# Mutations in a nanobody modelled against a cupin type-2 domain-containing protein

The starting design was a 117-residue nanobody (VHH) placed against a cupin type-2 domain-containing protein, mainly through its CDR2 and CDR3 loops. All structures and changes in binding described here come from computation, and none was measured. Residues are numbered sequentially along each chain, not by an antibody scheme.

Target sequence: MARTDCSPFDDVAMEFSDPATGGPVLRTMACWIQLIRPGVRTRAHRHTSSAVFHVFQGEGYTVIDGQKFEWREGDFFVVPTWAWHEFANQGPEEAILFSIQDIPVMKSLALYRDEAYEEHSGHQPVTSTFSC

Starting nanobody: DVQLVESGGGVVQPGGSLRLSCVASGYPFSSLFFGWYRQAPGKEREKVAHINPRSDAYYADSAKGRFTISRDESKNTVYLQMNSLRPEDTAAYYCRALSLERRAKYWGQGTLVTVSS

Predicted complex (target, then binder):
């Protein structure tokens, strides 16, 4: 089962659910999908959890602590703990990202924190650019 | 597993129209994302159009204004209506389905479109 969340930081996001419990797919790891609509540039935020992303469809970029990482279908990238990040889709189609995140661990240890980036209208200045 | 069967390709003169069909089976149709892709000889496969489960459609620049993607739940079929065809539209056209639940992509066998006089 999946839960759907919409936010300025993730656009259209859904979490896969364990059908037996209704919670994350594992006690320690959550599995998410994000759909980033064409033309959307999400606002930056950071959280204590980390994530590995897989680009299932589309192309775009993610800015992580001021570093722009361009990605395309098939790429993987990592958002480390407490790193500012934001997503952008400048292509003509929905970008679809899967991720595995350690949010359940952080919450079970009472270590989960989330913070919005307030400067520059919520978007990080870019200091370097990389391709995944 | 998801199976996709394309049809509707053929030979048509420039300015003509064709309607491609992709019949999907083996998975709930309403939950699938669909796209039409094409590959001309010697070129990389490229996306032409994409339609999500809510029937929102998206198009590559080369297709905007000429092609329309649609889905018919009652026939488990996705269509690509191609109008004002040009010789550069000549390619093999492929249907692709995505299942987010299965985290999987499925391809059809393709149908050939030739635009020539």
């Amino acid at each position: 089962m999946a839960r759907t969340d919409c936010s300025p930081f993730d656009d259209v996001a859904m979490e896969f659910s364990d059908p037996a419990t209704g919670g994350p797919v594992l006690r320690t790891m959550a599995c998410w999908i994000q759909l980033i609509r064409p033309g959307v540039r999400t606002r930056a935020h950071r959280h204590t959890s980390s994530a590995v992303f897989h680009v299932f469809q589309g192309e775009g970029y993610t800015v992580i602590d001021g570093q722009k990482f361009e990605w395309r279908e098939g790429d993987f990238f990592v958002v480390p703990t407490w790193a500012w990040h934001e997503f952008a889709n400048q292509g003509p189609e929905e970008a679809i990202l899967f991720s595995i995140q350690d949010i359940p661990v952080m919450k079970s240890l009472a270590l989960y924190r989330d913070e919005a980036y307030e400067e520059h209208s919520g978007h990080q200045p870019v200091t370097s650019t990389f391709s995944c | 597993d998801v199976q996709l069967v394309e049809s509707g390709g053929g030979v048509v003169q420039p300015g003509g129209s064709l309607r491609l069909s992709c019949v999907a089976s083996g998975y709930p149709f309403s939950s699938l994302f669909f796209g039409w892709y094409r590959q001309a000889p010697g070129k990389e496969r490229e996306k032409v159009a994409h339609i999500n489960p809510r029937s929102d459609a998206y198009y590559a620049d080369s297709a905007k204004g000429r092609f329309t993607i649609s889905r018919d739940e009652s026939k488990n079929t996705v269509y690509l209506q191609m109008n004002s065809l040009r010789p550069e539209d000549t390619a093999a056209y492929y249907c692709r389905a995505l299942s987010l639940e299965r985290r999987a992509k499925y391809w059809g066998q393709g149908t050939l479109v030739t635009v020539s006089s």

The nanobody's CDR3 lay against a largely hydrophobic surface of the target's strands. Its L98 rested on target F56 and Q57, L100 on target I33, F56, I96 and F98, and R103 on target F98. Binder R96 and K105 formed salt bridges with target E73. From CDR1, F33 touched target L35 and I96. In an acidic target loop, E94 made hydrogen bonds with binder H50, N52 and Y58, while E93 paired with K47 of the nanobody framework.

## 1. K105->Y

The predicted effect of K105->Y was strongly negative. In the starting design, this CDR3 lysine lay along target F56, hydrogen-bonded to its backbone and formed a salt bridge with target E73. The variant could not be placed with confidence. Tyrosine can stack on an aromatic ring but has no positive charge to offer E73, a plausible reason for the loss.

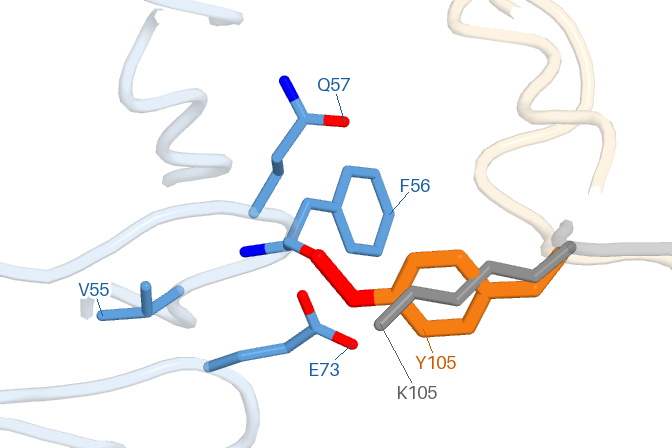
K105->Y is shown with target V55, F56, Q57 and E73, with the old side chain gray, the new one orange and target residues blue. Here and below, any dashes link polar atoms that lie close in one sampled model; the discussion ignores those that don't recur across predictions.

## 2. K105->L

K105->L also had a large negative predicted effect against the starting design, and gave no reliable binding mode. Leucine resembles the hydrocarbon part of lysine, but lacks the amino group that reached target E73 and the F56 backbone. Hydrophobic contact alone was apparently insufficient here.

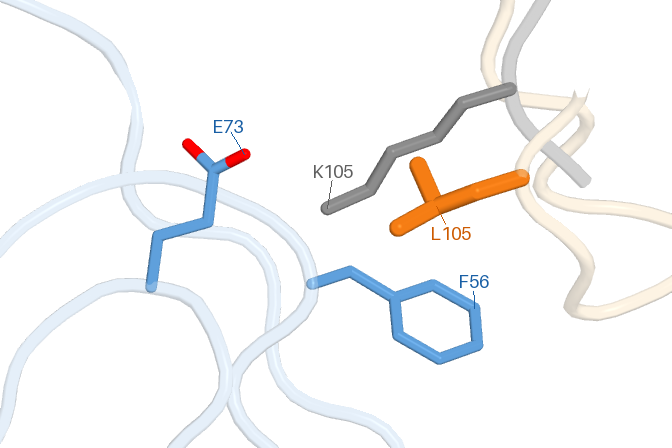
K105->L is shown with target F56 and E73.

## 3. A104->M

For A104->M, the predicted effect was sharply negative. This CDR3 alanine had only grazed target F56, and the methionine variant had no dependable pose. The longer side chain may have crowded the loop, but so slight an original contact does not explain the result.

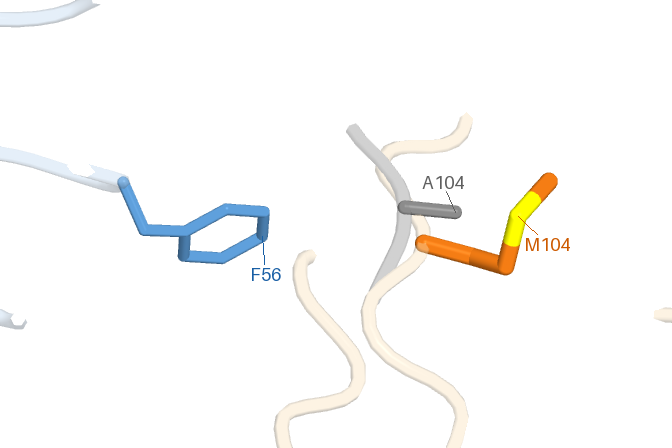
A104->M is shown with target F56.

## 4. F33->M

F33->M in CDR1 was strongly negative in its predicted effect. The phenylalanine had rested on target L35 and I96, whereas with methionine the nanobody's position became uncertain. Both residues are hydrophobic, so the broad, rigid shape of the ring may have mattered.

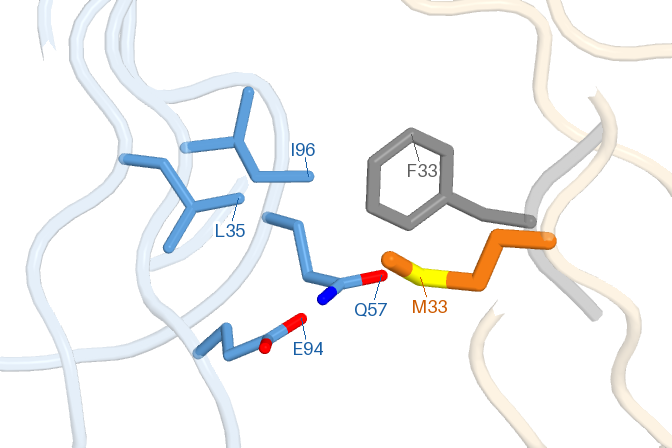
F33->M is shown with target L35, Q57, E94 and I96.

## 5. N52->Q

A large negative effect was predicted for N52->Q. The CDR2 asparagine had sat against target E94 and hydrogen-bonded to it, and no trustworthy pose emerged for the variant. Glutamine has the same amide one carbon farther out, which suggests that the reach of the donor was important.

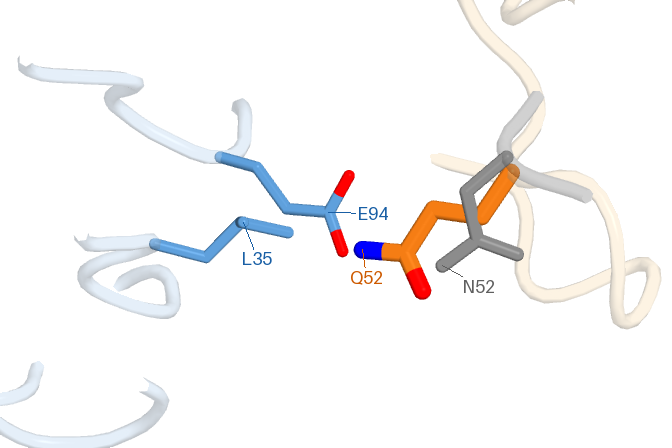
N52->Q is shown with target L35 and E94, with the variant laid onto the earlier design's pose.

## 6. L98->N

With L98->N, the predicted effect was markedly negative, and the starting design remained the current lead. The CDR3 leucine had covered target F56 and Q57, while the variant found no convincing placement. Asparagine is similar in size but polar, and probably made a poor partner for the F56 ring.

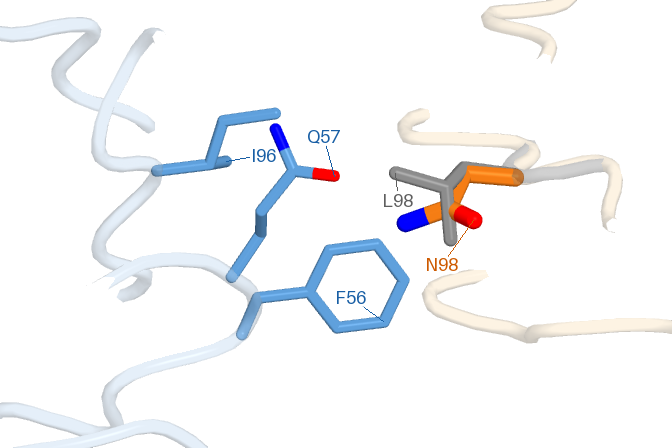
L98->N is shown with target F56, Q57 and I96, with the variant laid onto the earlier design's pose.

## 7. S99->N

S99->N had a positive predicted effect, and the variant became the current lead. The CDR3 serine had just brushed target F56, and the asparagine made no consistent contact with the target. Elsewhere, binder H50 came to rest against target E93. The contacts offer little explanation, although an influence on the shape of CDR3 is possible.

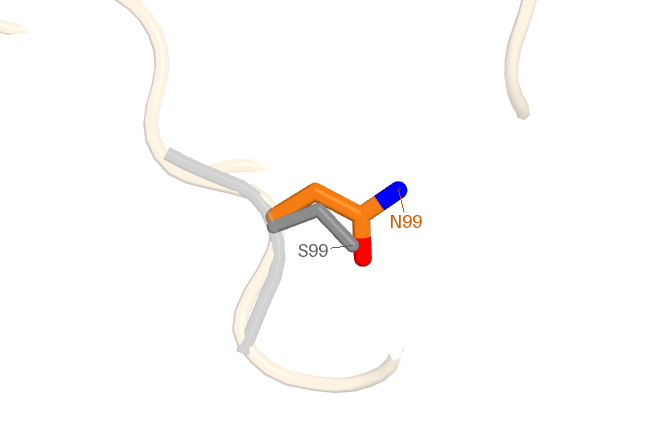
S99->N is shown alone, as no target residue is close enough to be drawn.

## 8. R103->L

The predicted effect of R103->L was positive, so it joined N99 in the current lead. In the preceding lead, the arginine had lain on target F16 and F98. Leucine instead touched target F56 and F98, while binder F33 lost target I96 and binder L100 lost target I33. An uncharged, hydrophobic side chain probably suited this aromatic patch well enough to offset those losses.

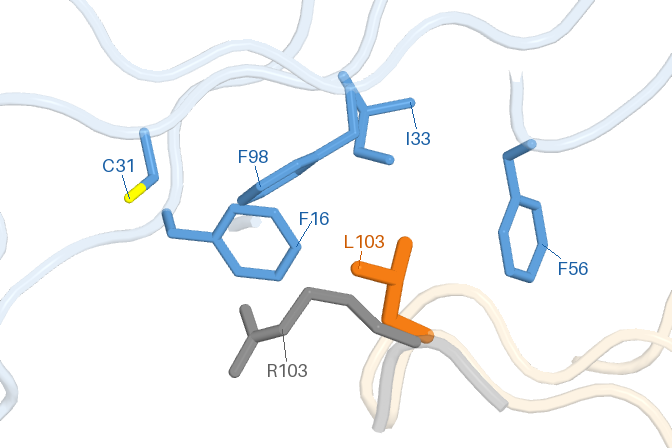
R103->L is shown with target F16, C31, I33, F56 and F98.

## 9. Y59->V

Y59->V produced a strongly negative predicted effect. This CDR2 tyrosine had been in marginal contact with target P92, yet the valine variant could not be positioned reliably. The target contacts do not account for this. The tyrosine may have supported the nanobody's own structure next to its Y58.

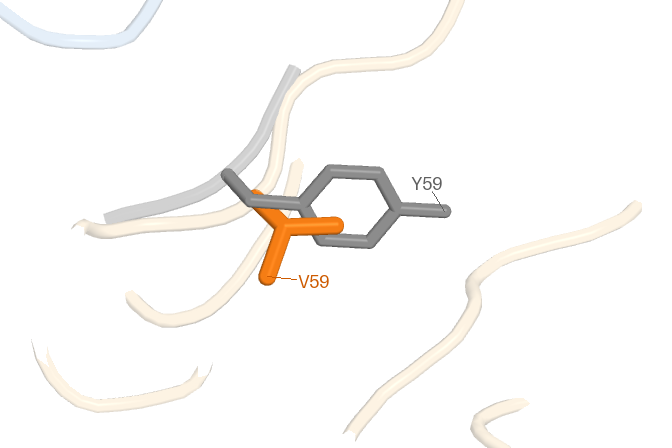
Y59->V is shown laid onto the earlier design's pose, with no target residue close enough to be drawn.

## 10. F33->W

The predicted effect of F33->W was essentially neutral, and the current lead was retained. Phenylalanine had touched target L35, whereas tryptophan hydrogen-bonded to target E94, presumably through its ring NH. One interaction seems to have compensated for the other, and the position tolerated a larger aromatic residue.

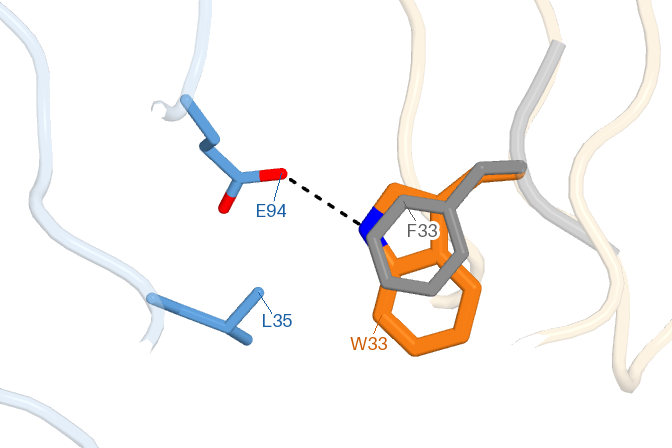
F33->W is shown with target L35 and E94.

## 11. F33->I + Y58->L + L103->M

Together, F33->I + Y58->L + L103->M had a large negative predicted effect. In the current lead, binder F33 touched target L35, Y58 lay across target P38, E93 and E94, and L103 met target F56 and F98. No credible pose was obtained for the variant. Removing both aromatic rings may have been costly, but the individual mutations cannot be separated.

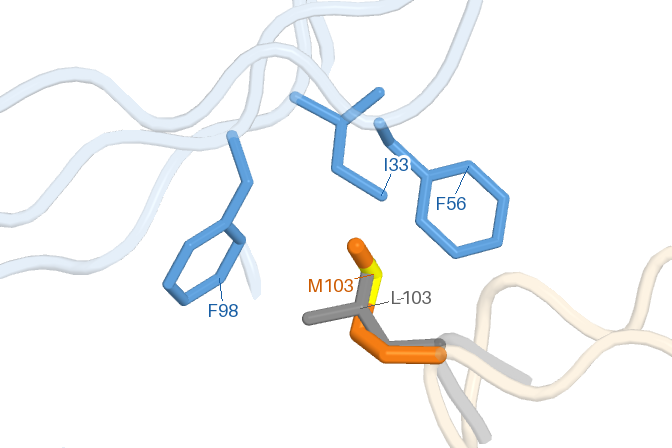
L103->M is shown with target I33, F56 and F98.

## 12. F33->V

For F33->V, the prediction was again strongly negative. Valine kept no persistent target contact in place of the ring's contact with target L35. Binder H50 moved against target E94, and binder N52 ceased to pack on it. Valine was probably too short, and the results with methionine and tryptophan point to a broader preference for an aromatic ring.

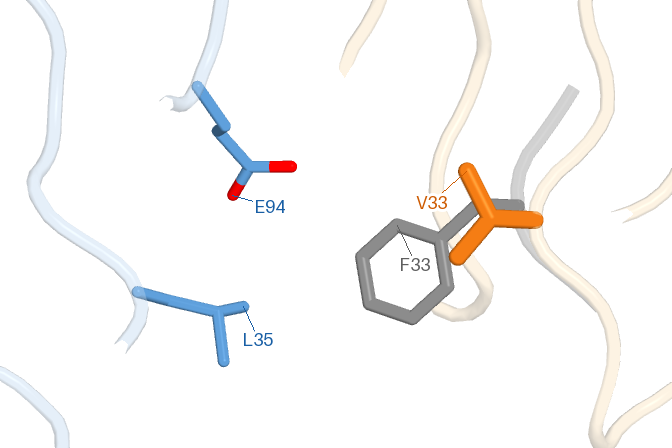
F33->V is shown with target L35 and E94.

## 13. L103->S

L103->S was negative in its predicted effect. Serine still touched target F98 but lost the leucine's contact with target F56, although binder L100 regained target I33. A small polar side chain presumably left too much of the aromatic patch uncovered.

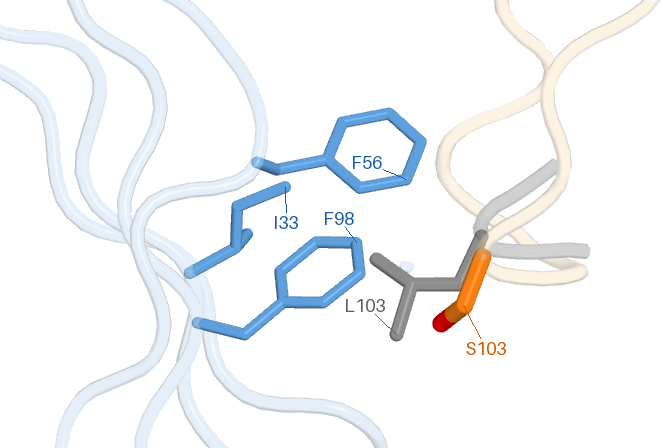
L103->S is shown with target I33, F56 and F98.

## 14. N52->D + L98->F + K105->R

The combination N52->D + L98->F + K105->R had a severely negative predicted effect. Binder N52 had hydrogen-bonded to target E94, L98 had covered target F56 and Q57, and K105 had engaged target F56 and E73. The variant's pose was unresolved. Aspartate could repel E94, phenylalanine could crowd F56, and arginine, though still positive, differs from lysine in geometry. No single cause can be assigned.

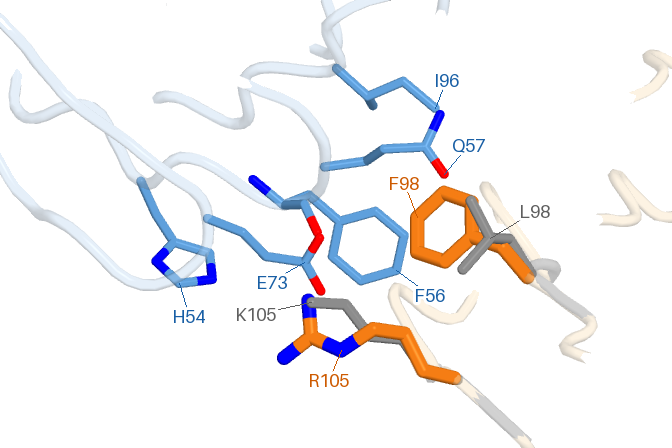
L98->F and K105->R are shown with target H54, F56, Q57, E73 and I96, with the variant laid onto the earlier design's pose.

## 15. S31->G + H50->G + L103->M

S31->G + H50->G + L103->M gave a positive predicted effect, and the variant became the current lead. Neither serine nor glycine at CDR1 position 31 had a stable target contact. In CDR2, H50 had touched target E93 and hydrogen-bonded to E94, whereas glycine only skimmed E93. Methionine at binder position 103 kept the leucine's contacts with target F56 and F98 and extended to target F16 and I33.

Elsewhere, binder R54 formed a salt bridge with target E94, and binder F33 shifted from target L35 to I96. Binder Y58 lost target P38, and K47 stopped packing on target E93 but kept its salt bridge. The flexible methionine and the new charge pair may both have helped. However, L103->M was also present in variant 11 and was never tested alone, so the gain belongs to the combination.

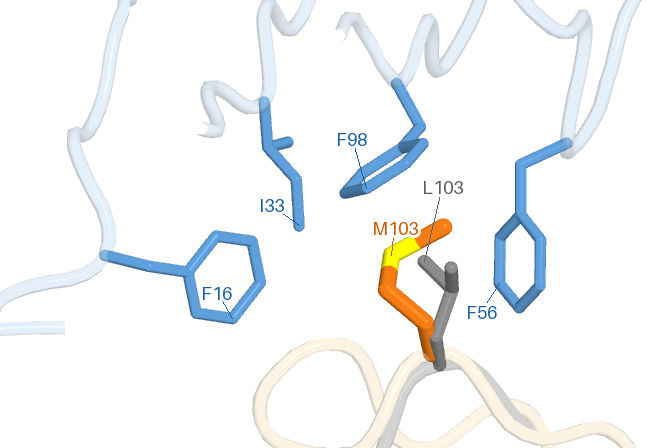
L103->M is shown with target F16, I33, F56 and F98.

## The final design and what the target favors

Variant 15 was the best design overall, carrying S31->G + H50->G + S99->N + R103->M relative to the start. Its predicted binding was far better than that of the starting design, and its interface was modelled with moderate confidence.

Final nanobody: DVQLVESGGGVVQPGGSLRLSCVASGYPFSGLFFGWYRQAPGKEREKVAGINPRSDAYYADSAKGRFTISRDESKNTVYLQMNSLRPEDTAAYYCRALNLERMAKYWGQGTLVTVSS

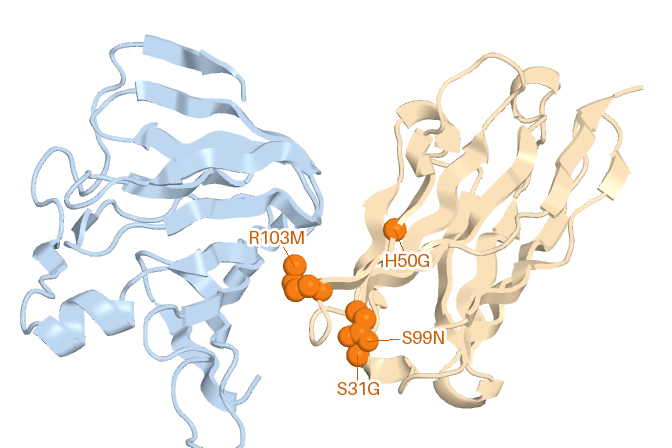
The whole final complex is shown with the target pale blue, the binder pale orange and the side chains that differ from the start as orange spheres.

The predictions favored hydrophobic CDR3 side chains over the target surface formed by F16, I33, F56, I96 and F98. Leucines at binder positions 98 and 100 and methionine at 103 covered it in the final design, and leucine at 103 did better than arginine or serine. Binder position 33, beside target L35 and I96, favored phenylalanine or tryptophan.

Around this surface, the favored designs met the target's glutamates with positive charges and hydrogen-bond donors. Binder R96 and K105 paired with target E73, K47 with E93, and N52 and R54 with E94, while binder Y58 lay on target P92 and E93.

The predictions argued against replacing binder K105 with an uncharged residue, lengthening N52, making L98 polar or removing the ring at position 33. They also disfavored methionine at binder position 104 and valine at 59, even though the original residues there hardly met the target.